Reading a nanobody interface on an ABM domain-containing protein

A histidine sits on a helix of the target, offering a ring that can both lie against other side chains and form hydrogen bonds. Nearby runs a strand with an accessible backbone edge. The target is an ABM domain-containing protein from Gammaproteobacteria, and the binder is a nanobody, numbered sequentially along its chain. Every structure here is computed, and every verdict on binding comes from a prediction, not a measurement.

Target sequence: MNQTNTVFEILKWKSKSEVSDEQMISAVNVMVADLTTLQGFLNQTLYKDSNGFWVDVYYWETEQNAHDSNGAMADKASFKDLMGLTRA

Starting nanobody: QVQLQESGGGLVQPGGSLRLSCIASGRIDDLYTIGWFRQVPGKERTFVSGIYLLTDSLYYVNSVKGRFTISRDRAKNTVYLQMNSLKPEDTAVYYCAARKVNRDDYYWGQGTQVTVSS

Backbone model:
Amino acid sequence: MNQTNTVFEILKWKSKSEVSDEQMISAVNVMVADLTTLQGFLNQTLYKDSNGFWVDVYYWETEQNAHDSNGAMADKASFKDLMGLTRA
Amino acid sequence: QVQLQESGGGLVQPGGSLRLSCIASGRIDDLYTIGWFRQVPGKERTFVSGIYLLTDSLYYVNSVKGRFTISRDRAKNTVYLQMNSLKPEDTAVYYCAARKVNRDDYYWGQGTQVTVSS
């Protein structure tokens, strides 16, 4: 059933120059494994856009689920490792 | 403590566009999220779109996918909602809303009316 109150989240970044596409994909997959443990997580899609930005799209059952994920992930090694591969 | 002031609402035809603005002022250096809810009379406020300010992650309710775009101007402490391809079901009062770290409660603006009607 498609629910109109489901929420999607979009995050965009560029990788550091020494980071390969394979390294970035691997780091994101590790973070997604942690996301799948969180209340209301539905799905994730990662792609690289025509300008070279990585774009990660997450789908959540509710806005509150999406909001709560920010606190839950902030201290996770998977999130910190991913942030270490991105440009500031 | 936090003041939010909306503008940009109005009357448009189906398929039209509007751009809402929300200026944040006061004690805003620890805001965590800022965004938009909307309310139809007799119904509760429902989430539309938001920005998580730490990472600039963008959030949308699925019903506005591909039609609404949220953005911000950090220098002006202003958040925008670009609303394209408007439908009659988008008719509502749109409220700017902000949250601080470790808080469940929102700060609310006064609201701005958006009416989509032929």
């Amino acid at each position: 059933m498609n629910q109109t109150n489901t929420v999607f989240e979009i995050l965009k970044w560029k990788s550091k120059s020494e980071v390969s596409d394979e390294q970035m994909i691997s780091a994101v997959n590790v973070m997604v494994a942690d996301l799948t443990t969180l209340q209301g997580f539905l799905n994730q899609t990662l792609y690289k856009d025509s300008n070279g930005f990585w774009v990660d799209v997450y789908y959540w059952e509710t806005e509150q689920n999406a909001h709560d994920s920010n606190g839950a992930m902030a201290d996770k090694a998977s999130f910190k490792d991913l942030m270490g591969l991105t440009r500031a | 403590q936090v003041q939010l002031q909306e503008s940009g609402g109005g009357l448009v035809q189906p398929g039209g566009s509007l751009r809402l603005s929300c200026i944040a002022s006061g004690r805003i250096d620890d805001l965590y999220t800022i965004g938009w809810f909307r309310q139809v009379p007799g119904k509760e406020r429902t989430f539309v779109s938001g920005i998580y300010l730490l990472t600039d992650s963008l959030y949308y309710v699925n019903s506005v996918k591909g039609r609404f775009t949220i953005s911000r101007d950090r220098a002006k402490n202003t958040v925008y909602l670009q609303m394209n391809s408007l439908k009659p079901e988008d008719t509502a009062v749109y409220y700017c809303a902000a949250r601080k770290v470790n808080r469940d409660d929102y700060y609310w603006g006064q609201g701005t009316q958006v009416t989509v009607s032929s």

At the start, the binder's Leu58, Tyr60 and Asn62 pair backbone to backbone with the target's Ile10, Phe8 and Thr6. Binder Tyr59 reaches both strand and helix, while Arg99 meets the histidine, target His67. All edits are to the binder, and each round builds on the best design so far.

Round 1. What does p.Thr55Ile + p.Ser57Tyr + p.Arg99Gln do?

Result: it scores far below the starting design. The variant has no reliable placement, so its contacts cannot be read. Possibly tyrosine crowds the spot where little Ser57 met target Glu9, or the shorter glutamine cannot reproduce Arg99's hydrogen bonds to target Gln64 and His67.

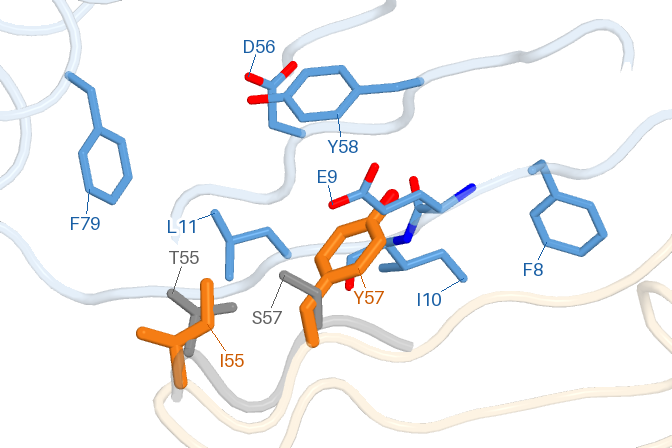
Edits p.Ser57Tyr + p.Thr55Ile, overlaid on the earlier pose near target Glu9, Leu11 and Phe79, with old side chains gray, new ones orange and target residues blue. These views use one predicted model apiece and draw its polar contacts as dashes; the discussion ignores those that don't recur across predictions.

Round 2. How does p.Thr33Ala + p.Ser57Thr + p.Tyr59Asp + p.Arg99Ile fare?

Result: a much weaker binder is expected, with no trustworthy pose. Tyr59 had covered target Val7, Glu9 and Ala66 and hydrogen-bonded to Glu9 and Asn70. Aspartate would put a negative charge beside that glutamate, a plausible problem, although Arg99 is also gone.

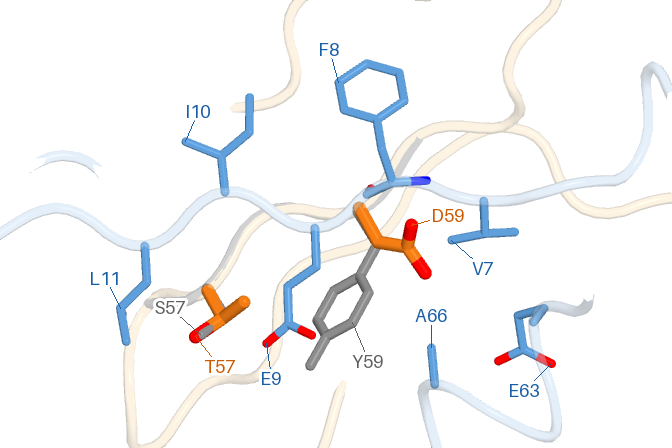
Edits p.Tyr59Asp + p.Ser57Thr, overlaid on the earlier pose near target Val7, Glu9 and Ala66.

Round 3. What follows from p.Tyr52Leu + p.Ser57Ile + p.Leu58Phe + p.Tyr106Phe?

Result: the variant scores far below the start. Ile57 adds contact with target Leu11, and Phe58 lies against target Ile10. But Leu52 only grazes target Asn70, Phe106 lacks the hydroxyl that bonded to target Glu63, and Arg99 lets go of target Gln64. The added nonpolar contact apparently cannot cover these losses.

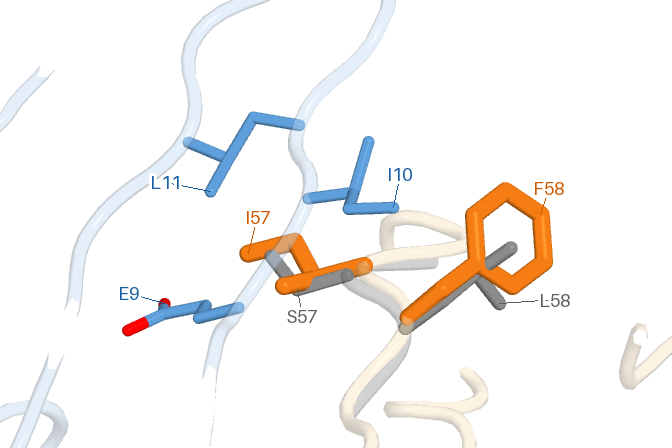
Edits p.Ser57Ile + p.Leu58Phe beside target Glu9, Ile10 and Leu11.

Round 4. Where does p.Asp56Asn + p.Ser57Val + p.Tyr59Trp land?

Result: below the starting design. Trp59 spreads over target Glu63 and His67 but gives up tyrosine's hydrogen bonds to target Glu9 and Asn70. Binder Tyr52 picks up those partners and Val57 reaches target Leu11, while Arg99 loses target Gln64. A larger ring may simply fit this polar spot less well.

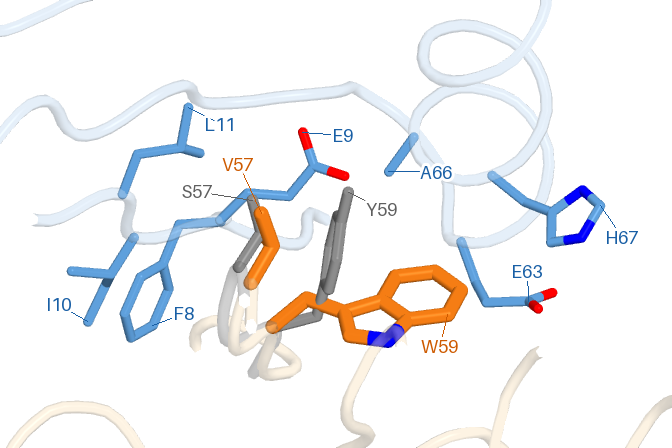
Edits p.Tyr59Trp + p.Ser57Val among target Glu9, Leu11, Glu63 and His67.

Round 5. What comes of p.Tyr32Phe + p.Thr55Ile + p.Arg103Thr?

Result: this is expected to be a stronger binder, and all three edits are carried forward. Phe32 keeps its contact with target His67 and adds Asn70. Ile55 settles against target Leu11 and Phe79, nonpolar partners for a nonpolar side chain. Position 103 has no lasting contact either way. The new contacts may explain the gain, but no edit is isolated.

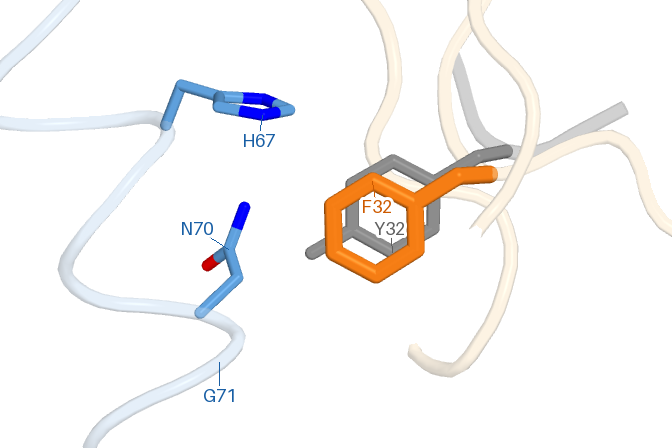
Edit p.Tyr32Phe beside target His67, Asn70 and Gly71.

Round 6. How does p.Leu58Ile + p.Arg99Tyr + p.Asp104Asn compare?

Result: it scores far below the best design so far. In that design, Arg99 forms a salt bridge with target Glu63 and a hydrogen bond to target His67. Tyr99 touches the histidine but makes neither bond, a likely cost. Ile58 preserves the backbone pairing, while Asn104 loses a marginal contact.

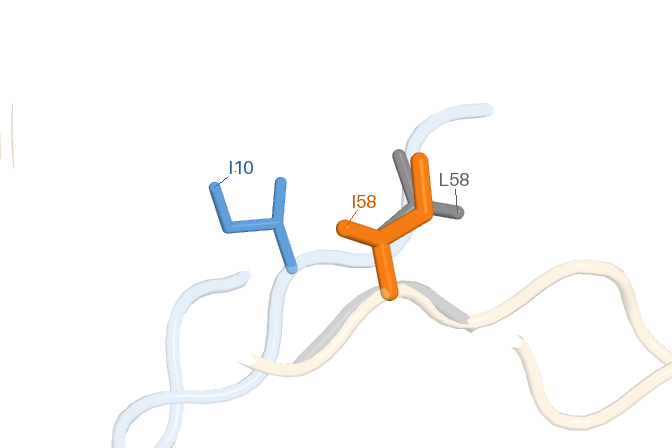
Edit p.Leu58Ile beside target Ile10.

Round 7. What happens with p.Tyr52Arg + p.Leu58Asp + p.Tyr59Arg + p.Arg99Met?

Result: the prediction is for a much weaker binder. Both new arginines form salt bridges with target Glu9, but Met99 cannot bond to target Glu63 or His67. Binder Ile55 also leaves target Leu11, and Tyr60 leaves target Ile10. New charge pairs do not guarantee a better interface.

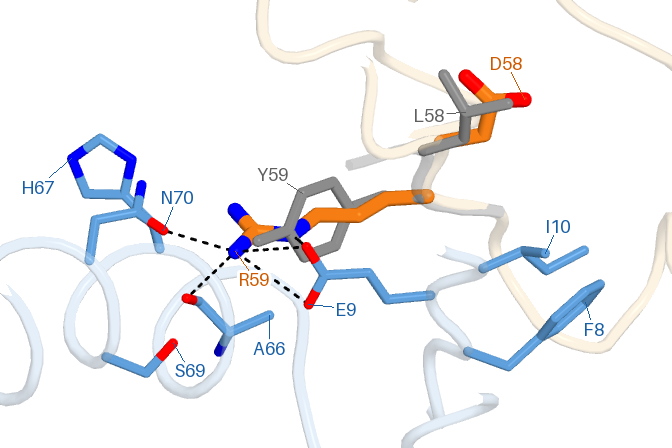
Edits p.Tyr59Arg + p.Leu58Asp near target Glu9, Ile10, Ala66 and Asn70.

Round 8. What is the effect of p.Ile55Phe + p.Asn102Gly + p.Asp104Pro?

Result: it scores below the best design so far. Phe55 stays with target Phe79 but trades Leu11 for Met83. Gly102 and Pro104 have no persistent partners, though both could alter the shape of the CDR3 loop. The contacts leave the cause open.

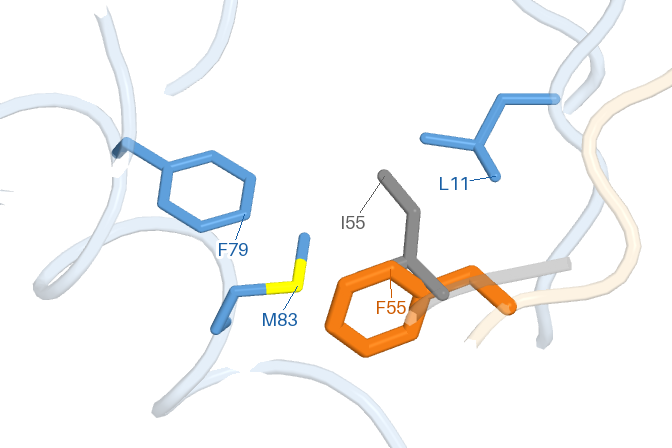
Edit p.Ile55Phe among target Leu11, Phe79 and Met83.

Round 9. How does p.Leu31Asp + p.Leu54Phe + p.Ile55Thr + p.Leu58Ile turn out?

Result: it scores above the best design so far and replaces it, with all four edits kept. Phe54 meets target Phe79, which leucine did not hold, and the restored Thr55 touches it too. Ile58 retains the backbone bond, and Asp31 stays off the target.

In CDR3, Val101 now touches target Asn70, Thr103 makes a backbone hydrogen bond to target His67, and Asp104 bonds to target Gln64. Phe32 loses target His67 and Ser57 loses target Leu11. The aromatic pairing and the better-seated loop plausibly outweigh those losses.

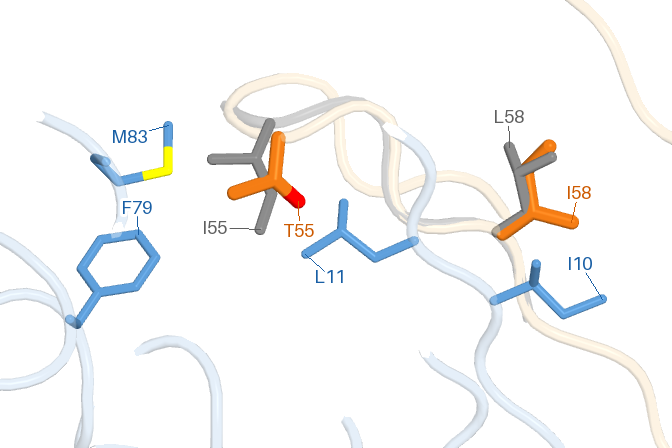
Edits p.Ile55Thr + p.Leu58Ile near target Ile10, Leu11 and Phe79.

Round 10. What does p.Phe54Ile + p.Asp56Glu + p.Arg99Leu + p.Val101Ile bring?

Result: a far weaker binder is expected, and its position on the target is uncertain. The edits remove the ring that met target Phe79 and the charge that paired with target Glu63. Either loss could matter.

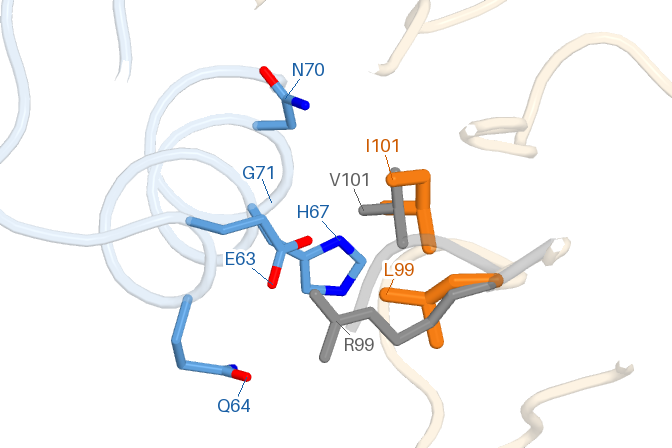
Edits p.Arg99Leu + p.Val101Ile, overlaid on the earlier pose near target Glu63, His67 and Asn70.

Round 11. And p.Arg99Asn + p.Thr103Tyr + p.Tyr106Arg?

Result: it scores far below the best design so far, without a dependable binding mode. Arg99 and Tyr106 both held target Glu63. Offering that glutamate an arginine from position 106 does not rescue this combination, perhaps because geometry matters as much as charge.

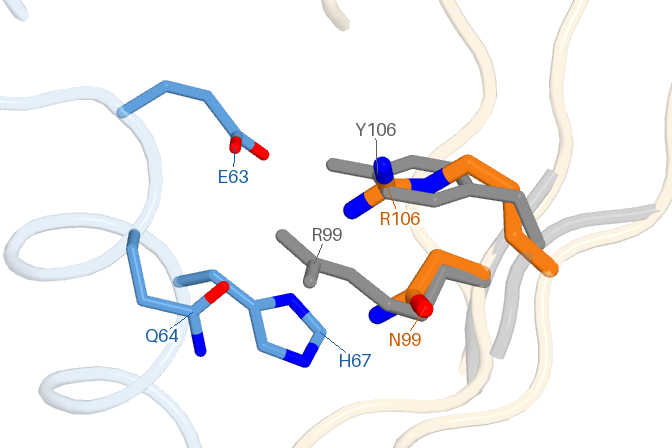
Edits p.Tyr106Arg + p.Arg99Asn, overlaid on the earlier pose near target Glu63, Gln64 and His67.

Round 12. What should we expect of p.Ile58Val + p.Tyr59Lys + p.Arg99His?

Result: it scores about level with the best design so far, which stays in place. Lys59 forms a salt bridge with target Glu9 and keeps the hydrogen bond to target Asn70. His99 loses target Glu63 and Gln64 but still touches and bonds to His67. Asn102 gains target Gly71, while Tyr60, Val101 and Thr103 shed contacts. Gains and losses seem to balance, so Arg99 is replaceable in at least this setting.

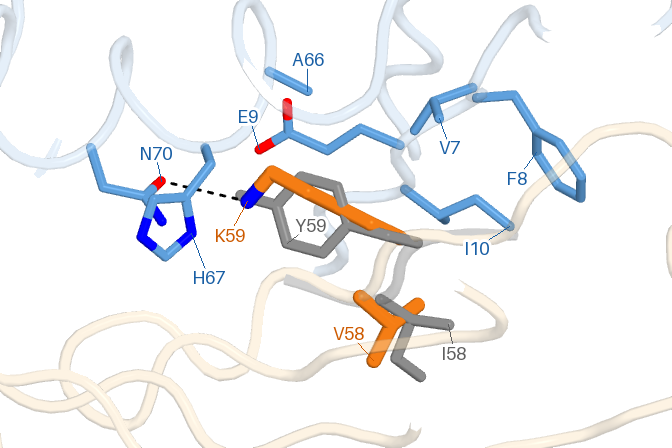
Edits p.Tyr59Lys + p.Ile58Val near target Glu9, Ile10, Ala66 and Asn70.

Round 13. How does p.Lys100Leu + p.Thr103Gln + p.Asp104Tyr perform?

Result: it is expected to be a much weaker binder, and no convincing pose emerges. Asp104 sits near target Asp68, so removing its charge might look helpful, but it also bonds to target Gln64. Losing that bond or reshaping the loop could be responsible.

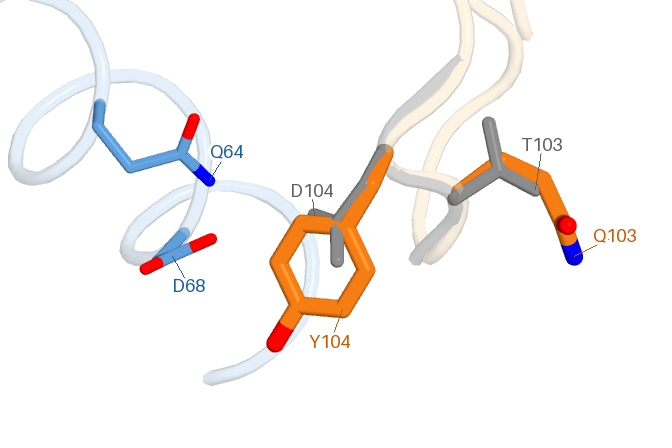
Edits p.Asp104Tyr + p.Thr103Gln, overlaid on the earlier pose near target Gln64 and Asp68.

Round 14. What about p.Thr33Asp + p.Tyr52Arg + p.Arg99Lys?

Result: this scores far below the best design so far. Lys99 keeps the charge yet merely brushes target Gln64, suggesting that charge alone cannot replace arginine's branched, hydrogen-bonding tip. Asp33 touches target His67 and Arg52 bonds to target Asn70, but Phe54 and Thr55 both leave target Phe79.

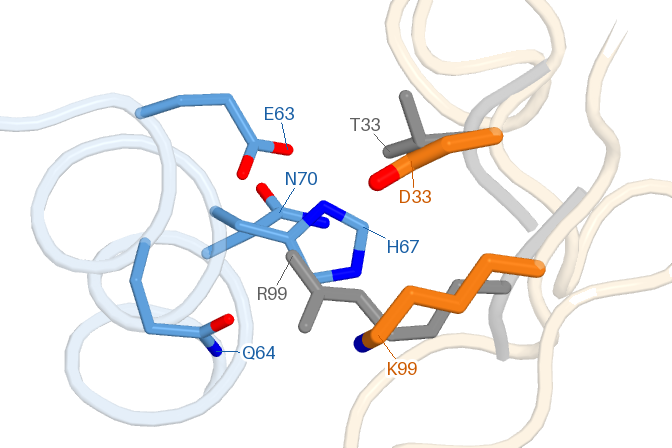
Edits p.Arg99Lys + p.Thr33Asp near target Glu63, Gln64, His67 and Asn70.

Round 15. Where does p.Arg99Leu + p.Asn102Thr + p.Asp104Tyr leave the design?

Result: far below the best design so far, with no credible placement. Arg99 and Asp104 both bonded to target Gln64. Leucine offers no polar group and tyrosine has a very different reach, so the loop probably loses its hold on the helix.

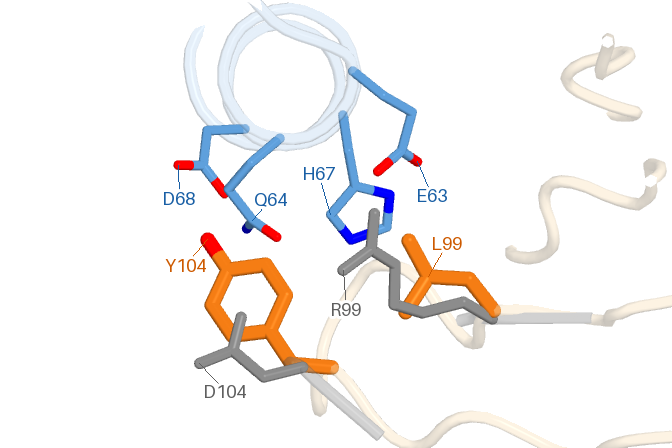
Edits p.Arg99Leu + p.Asp104Tyr, overlaid on the earlier pose near target Glu63, Gln64 and Asp68.

Round 16. What does p.Thr33Ser + p.Asp56Asn + p.Ile58Trp + p.Arg99Lys yield?

Result: a much weaker binder is predicted, with its pose unresolved. Thr33 and Asp56 had only glancing contacts. Likelier suspects are lysine replacing the well-connected Arg99, and a bulky tryptophan where the binder pairs with target Ile10.

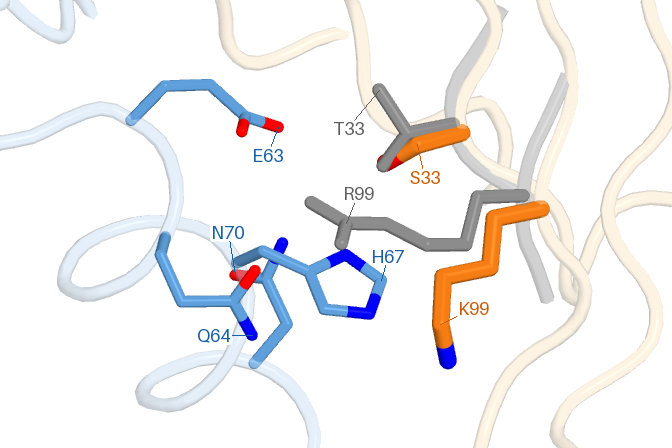
Edits p.Arg99Lys + p.Thr33Ser, overlaid on the earlier pose near target Glu63, Gln64 and His67.

Round 17. How does the design respond to p.Ser57Tyr + p.Ile58Phe + p.Asp104Gln?

Result: it scores far below the best design so far and cannot be placed with confidence. Ser57 was hydrogen-bonded to target Glu9, and adjacent rings at 57 and 58 may crowd the strand. The change to Asp104, partner of target Gln64, could also contribute.

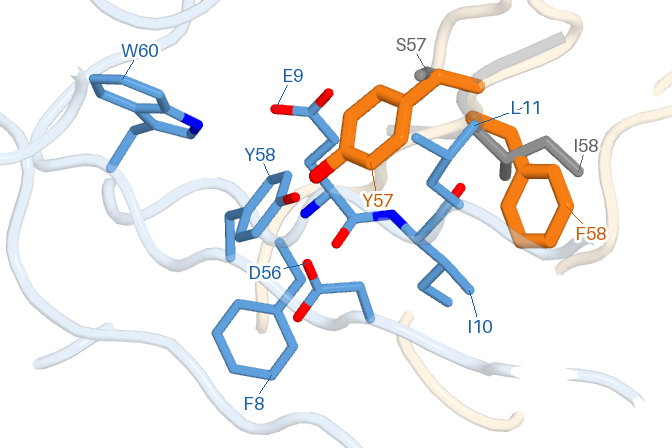
Edits p.Ser57Tyr + p.Ile58Phe, overlaid on the earlier pose near target Glu9, Ile10 and Leu11.

Round 18. What is the outcome of p.Tyr52Phe + p.Phe54Trp + p.Ser57Tyr + p.Tyr106Phe?

Result: it is expected to be a far weaker binder, again lacking a reliable pose. Phe106 cannot hydrogen-bond to target Glu63, Phe52 drops a hydroxyl near target Asn70, and Trp54 and Tyr57 add bulk. Their separate effects are unknown.

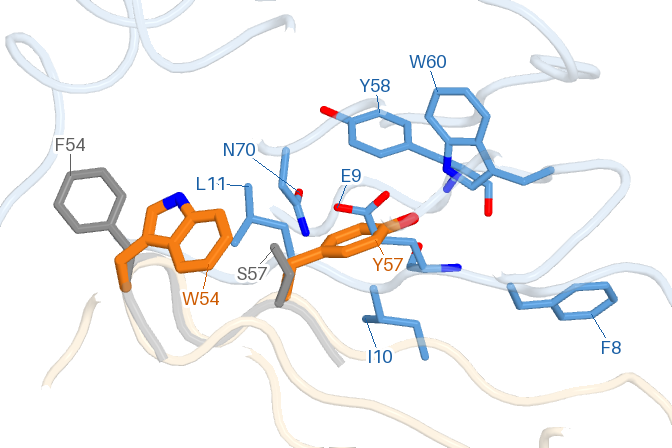
Edits p.Ser57Tyr + p.Phe54Trp, overlaid on the earlier pose near target Glu9, Leu11 and Asn70.

The best design overall comes from round 9. It scores far above the start, with a confidently predicted interface, and carries p.Leu31Asp + p.Tyr32Phe + p.Leu54Phe + p.Leu58Ile + p.Arg103Thr.

Final nanobody: QVQLQESGGGLVQPGGSLRLSCIASGRIDDDFTIGWFRQVPGKERTFVSGIYLFTDSIYYVNSVKGRFTISRDRAKNTVYLQMNSLKPEDTAVYYCAARKVNTDDYYWGQGTQVTVSS

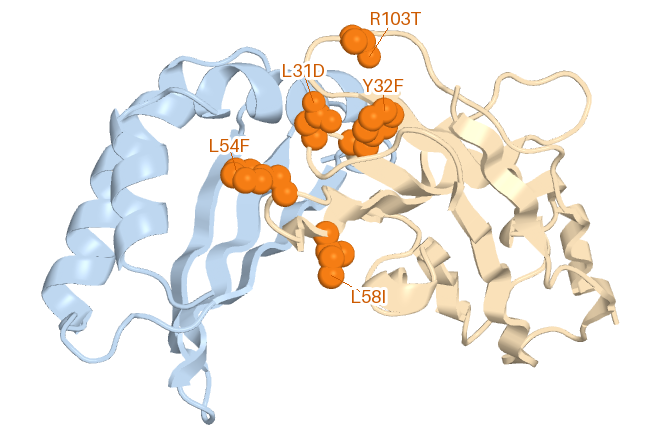
The whole final complex, with the target pale blue, the binder pale orange and side chains that differ from the start as orange spheres.

What does this target want from a binder? Because edits always came in groups, the answers are inferences. Along the strand, the predictions favor backbone pairing from binder positions 58, 60 and 62 to target Ile10, Phe8 and Thr6, with a moderate aliphatic side chain at 58. They favor a small serine at 57, as every variant with something larger scores lower. Position 59 suits a side chain that can bond to target Glu9 and Asn70, either tyrosine or, in one combination, lysine.

On the helical side, the predictions favor Arg99 for target Glu63, Gln64 and His67; only histidine, alongside other edits, keeps pace. They also favor keeping Tyr106 for target Glu63, Asp104 for target Gln64 and Tyr52 against target Asn70, and covering target Phe79 with Phe54 and Thr55. The changes to avoid, on this computed evidence, are bulk at 57, an acid at 59, lysine or nonpolar side chains at 99, and trading established hydrogen bonds for extra nonpolar contact.